Side-chain preferences of a minibinder for a Herbaspirillum head-tail joining protein

The target is a head-tail joining protein from Herbaspirillum, or possibly one domain of it: MKLAEDLTTFFRDFGENAHWQPSTGGQALDVLVIFDNPDDLVLGDQLLVQNTSTIMYVTGSLPGLAEEEVLTINGVQWRVQQPPKAVEDGKLTVAQIIEA

The starting design is a 93-residue minibinder: GEEERKKMERIIGIAMNFVIPKQKRKFQGKVKGLSKKTRKRLLKKHNKKLDELGAVDLSQFKNIEEINRYFGAQLKEIEEEFLKEVEEEKKLQ

Computed backbone of the complex, before any changes:
Amino acid sequence: MKLAEDLTTFFRDFGENAHWQPSTGGQALDVLVIFDNPDDLVLGDQLLVQNTSTIMYVTGSLPGLAEEEVLTINGVQWRVQQPPKAVEDGKLTVAQIIEA
Amino acid sequence: GEEERKKMERIIGIAMNFVIPKQKRKFQGKVKGLSKKTRKRLLKKHNKKLDELGAVDLSQFKNIEEINRYFGAQLKEIEEEFLKEVEEEKKLQ
């Protein structure tokens, strides 16, 4: 099993589906991402740990994802706030997102 | 082998850097409305369990599937116990 497939297995167990229709058109993508959005903070609480919502995904699995693109996760649309950044020696990419 | 161990170290790094802090932030949101003393006690108790999970010796696991199964089960158990205790404390208020 390749390392990329091992990471995909991890995302299967801890991730959520992100649906992305690129703004430039083309085929929509469905990719498992680690989505960081605390569930019950919606009850009038805020993200007090200086954390915004984020996604982490295998680098290259959302090719061309960029600032202002919109993803759907659990039926909610999210906008990418800043250019995604590669981490973990370029194997993973992280993007900050905000509800659109 | 050495290659398998390096894969295991990457998975733990992912867990330590993203999943475990994510779970801690989730717990912080769940204790909103409890007294300051109760929030500190519950968070300290359950965040310690999360930290211990992140420090588990990976040499005991054979492969990534075993690691994922263990982490998934442990995270679920910790969250279930945490939520139960939060609900119990909310009833006392």

The site combines hydrophobic target residues in helices (L3, L7, F10, F14) and strands (I34, M56, L92, V94) with acidic ones, including D6, D13, E16 and D36. From binder helix 1, F18 rests on target M56 and V94, while K22 pairs with target E16. From helix 3, I64 meets target D6, and N68, F71 and L75 gather around target F14. All structures and outcomes here are computed; no binder was made or assayed.

The first mutant combines I11V and R25H in helix 1, where I11 grazes target L7 and R25 grazes target D36 and P38. Predicted affinity increases greatly, and this becomes the working design. V11 remains marginal, but H25 lies against target D36 and P38 and hydrogen-bonds to the aspartate. The binder also shifts, pairing its K32 with target D39. The compact, polar ring plausibly fits better than a long arginine, although the two mutations are not separated.

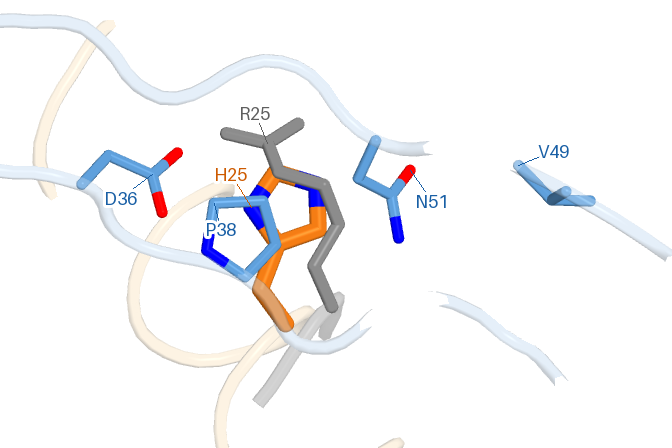
R25H near target D36 and P38, with the old side chain gray, the new one orange and target residues blue. Dashes in these pictures mark polar contacts in a single prediction; the text follows the consensus of the predictions, so the two can differ.

E65D shortens a helix 3 glutamate that forms a salt bridge with target R12. The mutation is predicted to be deleterious. D65 only brushes target T9, suggesting that aspartate keeps the charge but lacks the reach.

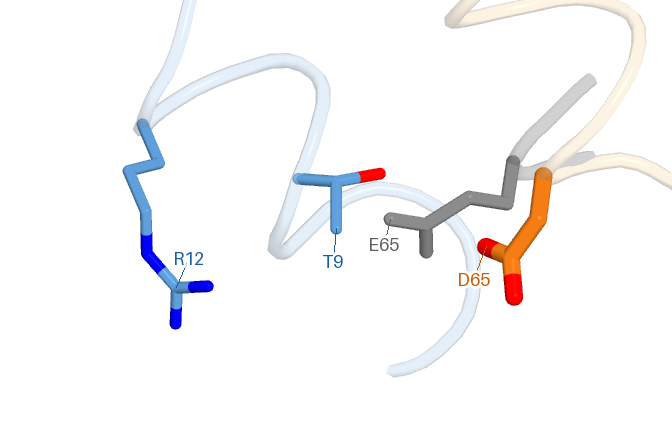
E65D beside target T9 and R12.

H25N replaces the histidine that contacts target D36 and P38. Predicted affinity decreases sharply, and no reliable complex emerges. Asparagine can also donate hydrogen bonds, so the shape or reach of the ring may matter as well.

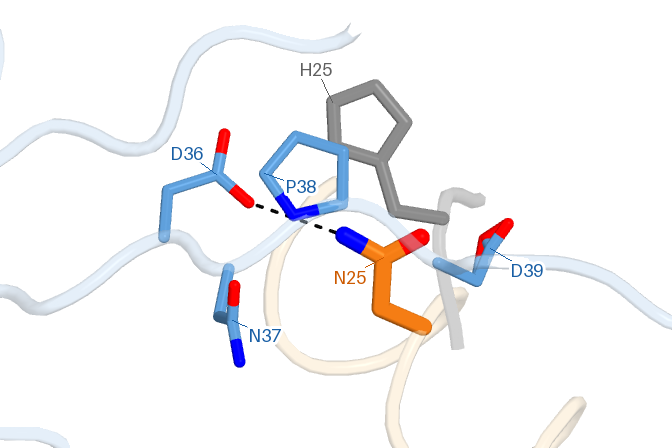
H25N with target D36, N37, P38 and D39.

H25R restores arginine opposite target D36 and P38, while N68L replaces an asparagine that hydrogen-bonds to target T9 and touches target F10. The result is a much poorer predicted binder that cannot be placed with confidence. Both hydrogen bonds may be lost, but the cost cannot be divided between the mutations.

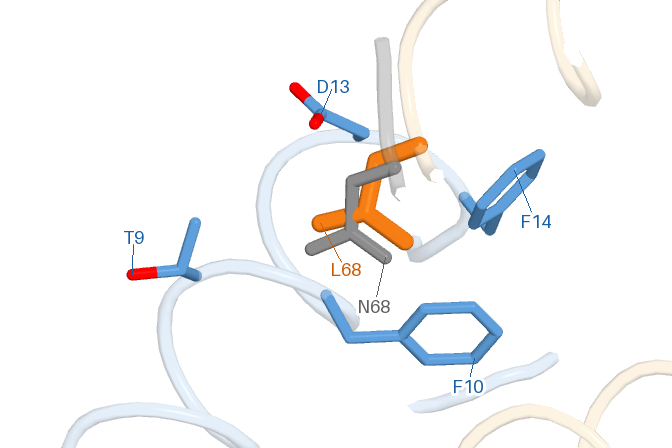
N68L among target T9, F10, D13 and F14.

R10K and I14Y alter helix 1, where R10 forms salt bridges with target E88 and D89, and I14 nestles among target L3, L7, F10 and L92. Together they are predicted to be strongly deleterious, leaving the binding geometry uncertain. Lysine preserves the charge, which makes the bulky tyrosine a suspect, though not an isolated one.

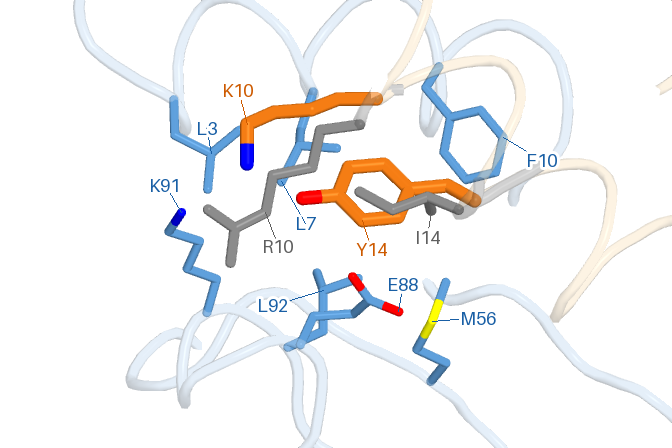
R10K and I14Y near target L3, L7, F10, E88 and L92.

R10Q neutralizes the same arginine, and F18D replaces the ring resting on target M56 and V94. Predicted affinity falls steeply, with no dependable pose. Losing salt bridges and pressing a carboxylate onto a hydrophobic surface could each be costly.

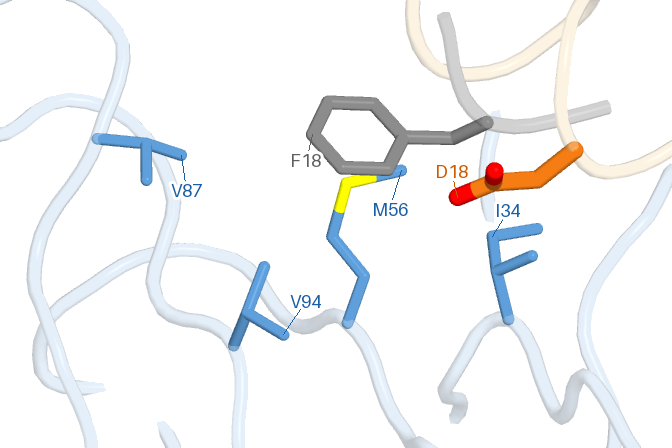
F18D facing target I34, M56, V87 and V94.

I14Y alone changes the isoleucine among target L3, L7, F10 and L92. This is a far poorer predicted binder, again without a trustworthy placement. Tyrosine thus suffices for a large loss without R10K, probably because it is too large or too polar for this hydrophobic cluster.

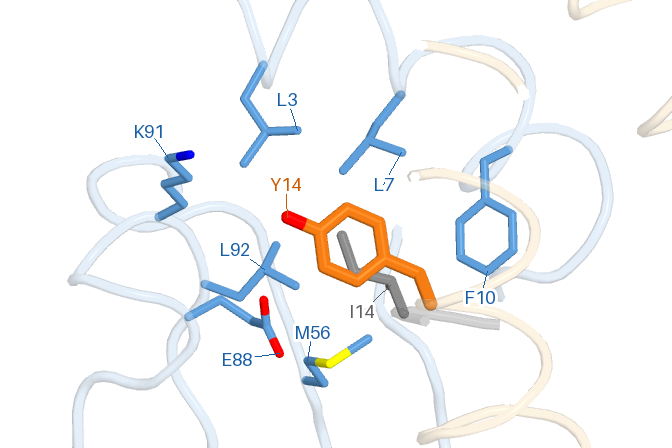
I14Y amid target L3, L7, F10 and L92.

The next mutant carries K22Y and I64K. Binder K22 pairs with target E16 and hydrogen-bonds to the backbone of target F35, while I64 touches target D6. A large decrease in predicted affinity follows, and the complex is poorly defined. Tyrosine cannot replace the salt bridge, a plausible cause, though I64K may contribute.

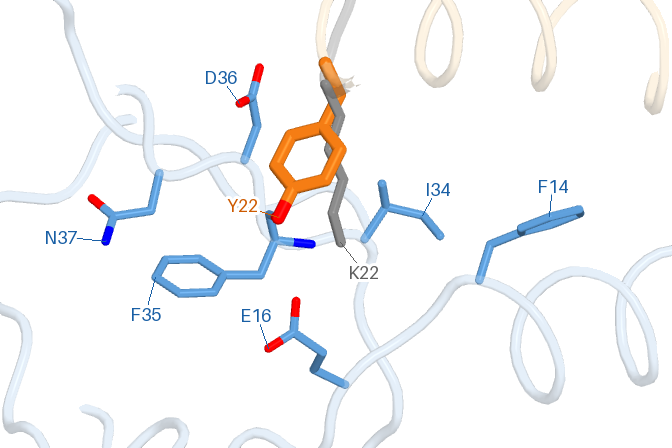
K22Y, laid onto the earlier design's pose, near target E16, F35 and D36.

A15V enlarges an alanine lying against target F10, and F71S removes a ring that skims target F14. The pair is predicted to be highly deleterious and yields no credible pose. Valine may crowd the contact or weaken helix 1, while serine may strip hydrophobic support from helix 3.

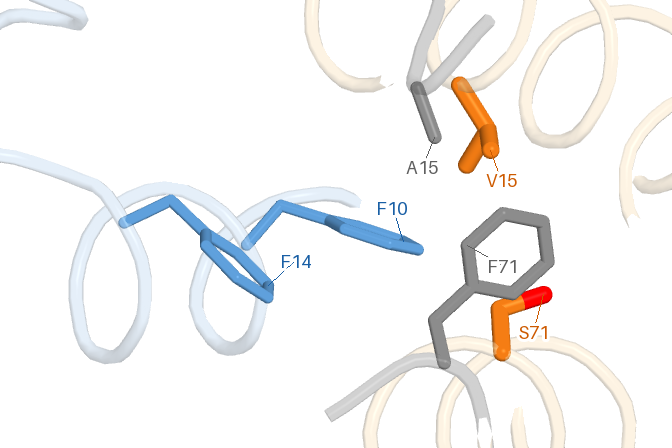
A15V and F71S with target F10 and F14.

K22Y is then paired with H25I, changing the lysine that engages target E16 and F35 and the histidine on target D36 and P38. Predicted affinity drops markedly, and the binder's position is unresolved. The likely explanation is that neither replacement suits the acidic partner of its predecessor.

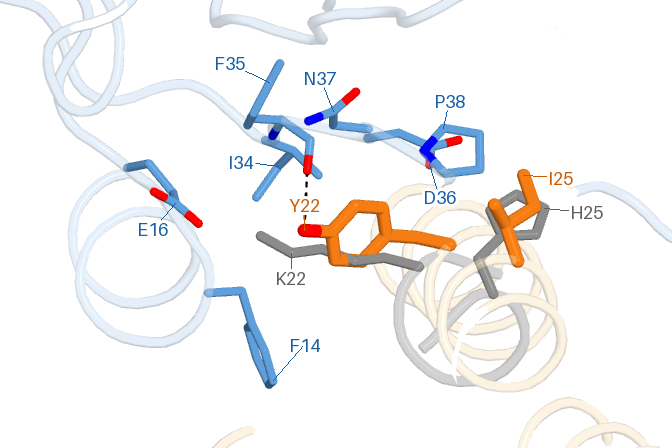
K22Y and H25I near target E16, F35, D36 and P38.

H46P changes a helix 2 residue with no persistent target contact. The mutant is a much better predicted binder and becomes the working design. P46 also stays off the interface, but the pose moves: binder M8 gains target D6 and V11 gains target L3 and K91, while I14 leaves target F10 and K32 leaves target D39. Proline disrupts helices and may reshape the scaffold, but the contacts alone do not explain the gain.

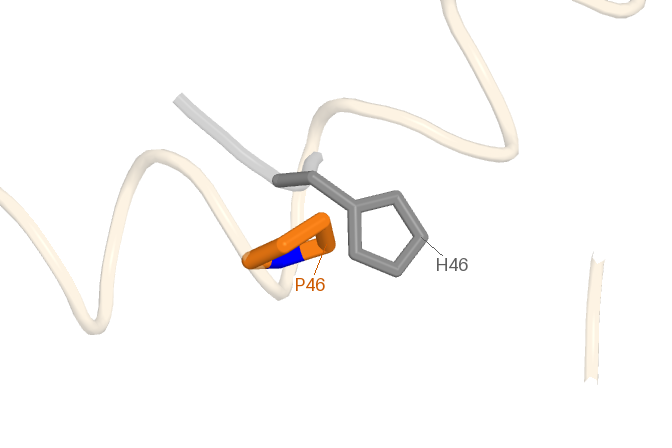
H46P, with no target residue close enough to draw.

V11I extends a valine now touching target L3, L7, K91 and L92, and P21K replaces a helix 1 proline that grazes target D36. Predicted affinity increases, and both mutations enter the working design. I11 keeps those neighbors and adds target D89, binder F18 gains target I34, and K21 still hardly meets target D36. Fuller packing, a more regular helix or both may be responsible.

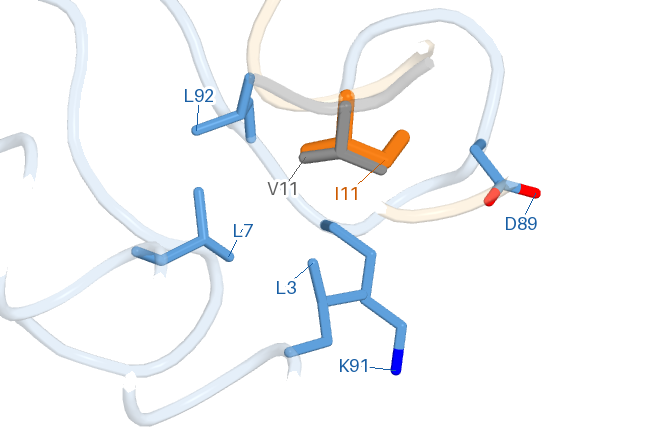
V11I among target L3, L7, D89, K91 and L92.

A15M and H25V replace the alanine on target F10 and the histidine on target D36 and P38. The combination is predicted to be strongly deleterious. M15 spreads across target L7, F10, F11, I34 and L92, but binder I14 loses target L92, and V25 retains only target P38. Methionine may displace its neighbors, and valine cannot supply the histidine's hydrogen bond.

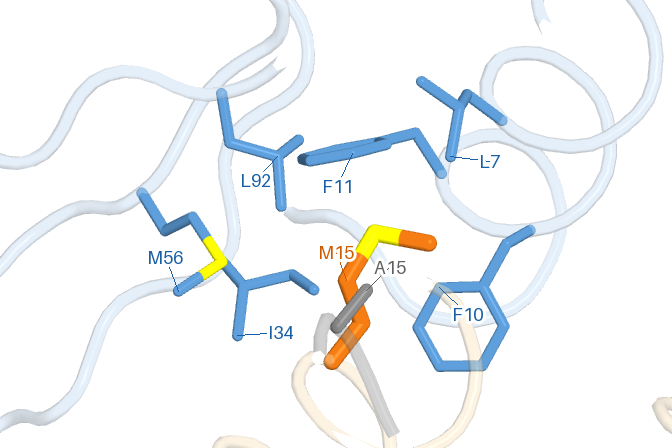
A15M against target L7, F10, F11, I34 and L92.

K21D reverses a charge at the fringe of target D36, while L34F changes a binder loop residue with no lasting target contact. Predicted affinity is essentially unchanged, and neither is kept. Both positions remain peripheral, suggesting that the charge at binder position 21 matters little.

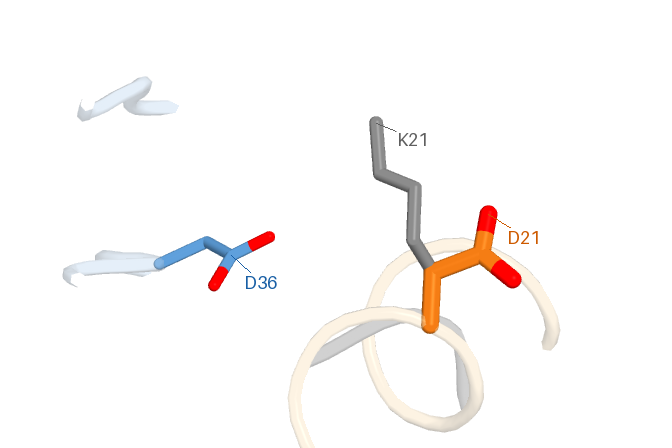
K21D beside target D36.

I64F and L75R modify helix 3, where I64 contacts target D6 and T9, and L75 contacts target F14. The pair is predicted to be neutral, so the working design stands. F64 additionally reaches target F10, and R75 stays against target F14, presumably through its aliphatic stem. Added packing may offset losses elsewhere, including the bridge from binder E65 to target R12.

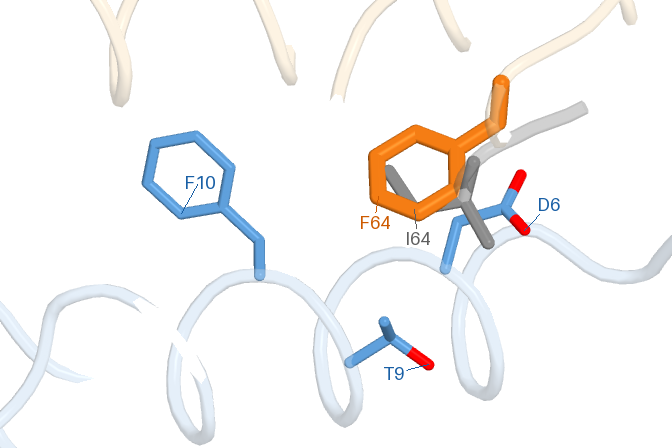
I64F with target D6, T9 and F10.

N68H replaces an asparagine that now hydrogen-bonds to target D13 and the T9 backbone while touching target F10 and F14. Predicted affinity decreases. H68 keeps the bond to target D13 but not the backbone bond, and binder E65 loses target R12. The smaller amide apparently fits this spot more closely.

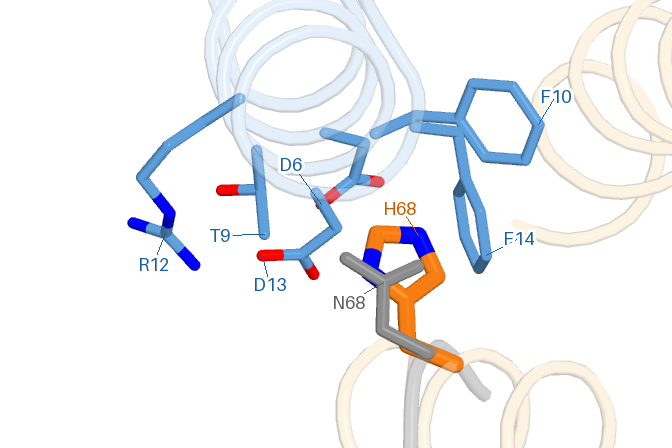
N68H near target T9, F10, R12 and D13.

I64K and E65I change the isoleucine on target D6 and T9 and the glutamate paired with target R12. This mutant is a poorer predicted binder. K64 forms a salt bridge with target D6, but I65 makes no stable contact, and binder N68 loses its bond to the target T9 backbone. The new ion pair seems not to repay these losses.

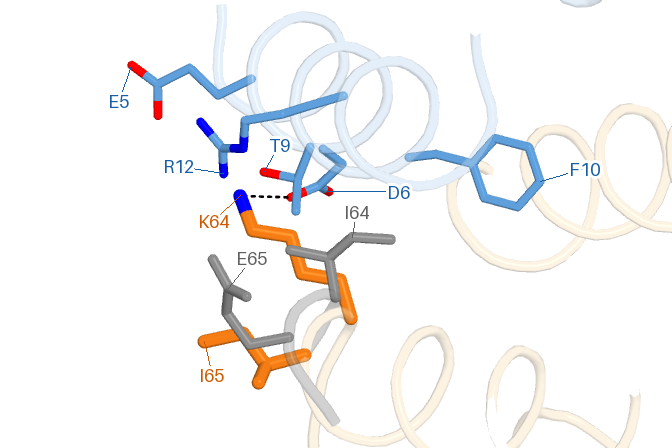
I64K and E65I near target D6, T9 and R12.

The best design overall, a far better predicted binder than the start, has a confidently modelled interface and carries P21K, R25H and H46P, with position 11 back to isoleucine: GEEERKKMERIIGIAMNFVIKKQKHKFQGKVKGLSKKTRKRLLKKPNKKLDELGAVDLSQFKNIEEINRYFGAQLKEIEEEFLKEVEEEKKLQ

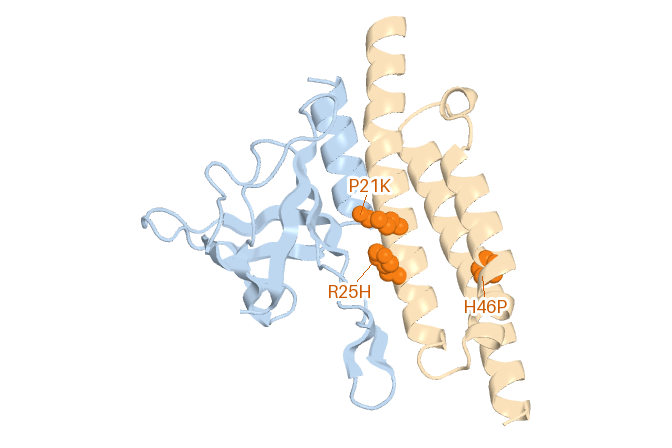
The final complex, with the target pale blue, the binder pale orange and side chains that differ from the start as orange spheres.

The predictions favor a binder whose helix 1 covers the target's hydrophobic surface with aliphatic I11 and I14, small A15 and aromatic F18, then meets its acidic residues with R10, K22 and H25. On helix 3 they favor asparagine at 68 for the target T9 backbone and D13, and glutamate at 65 to reach target R12. Binder positions 21, 34, 64 and 75 appear more tolerant, and proline at 46 seems to help indirectly. Single mutations argue against tyrosine at 14, asparagine at 25, aspartate at 65 and histidine at 68. Paired mutations argue, less specifically, against enlarging A15, charging position 18, shrinking F71 or removing the polar contacts of K22 and H25.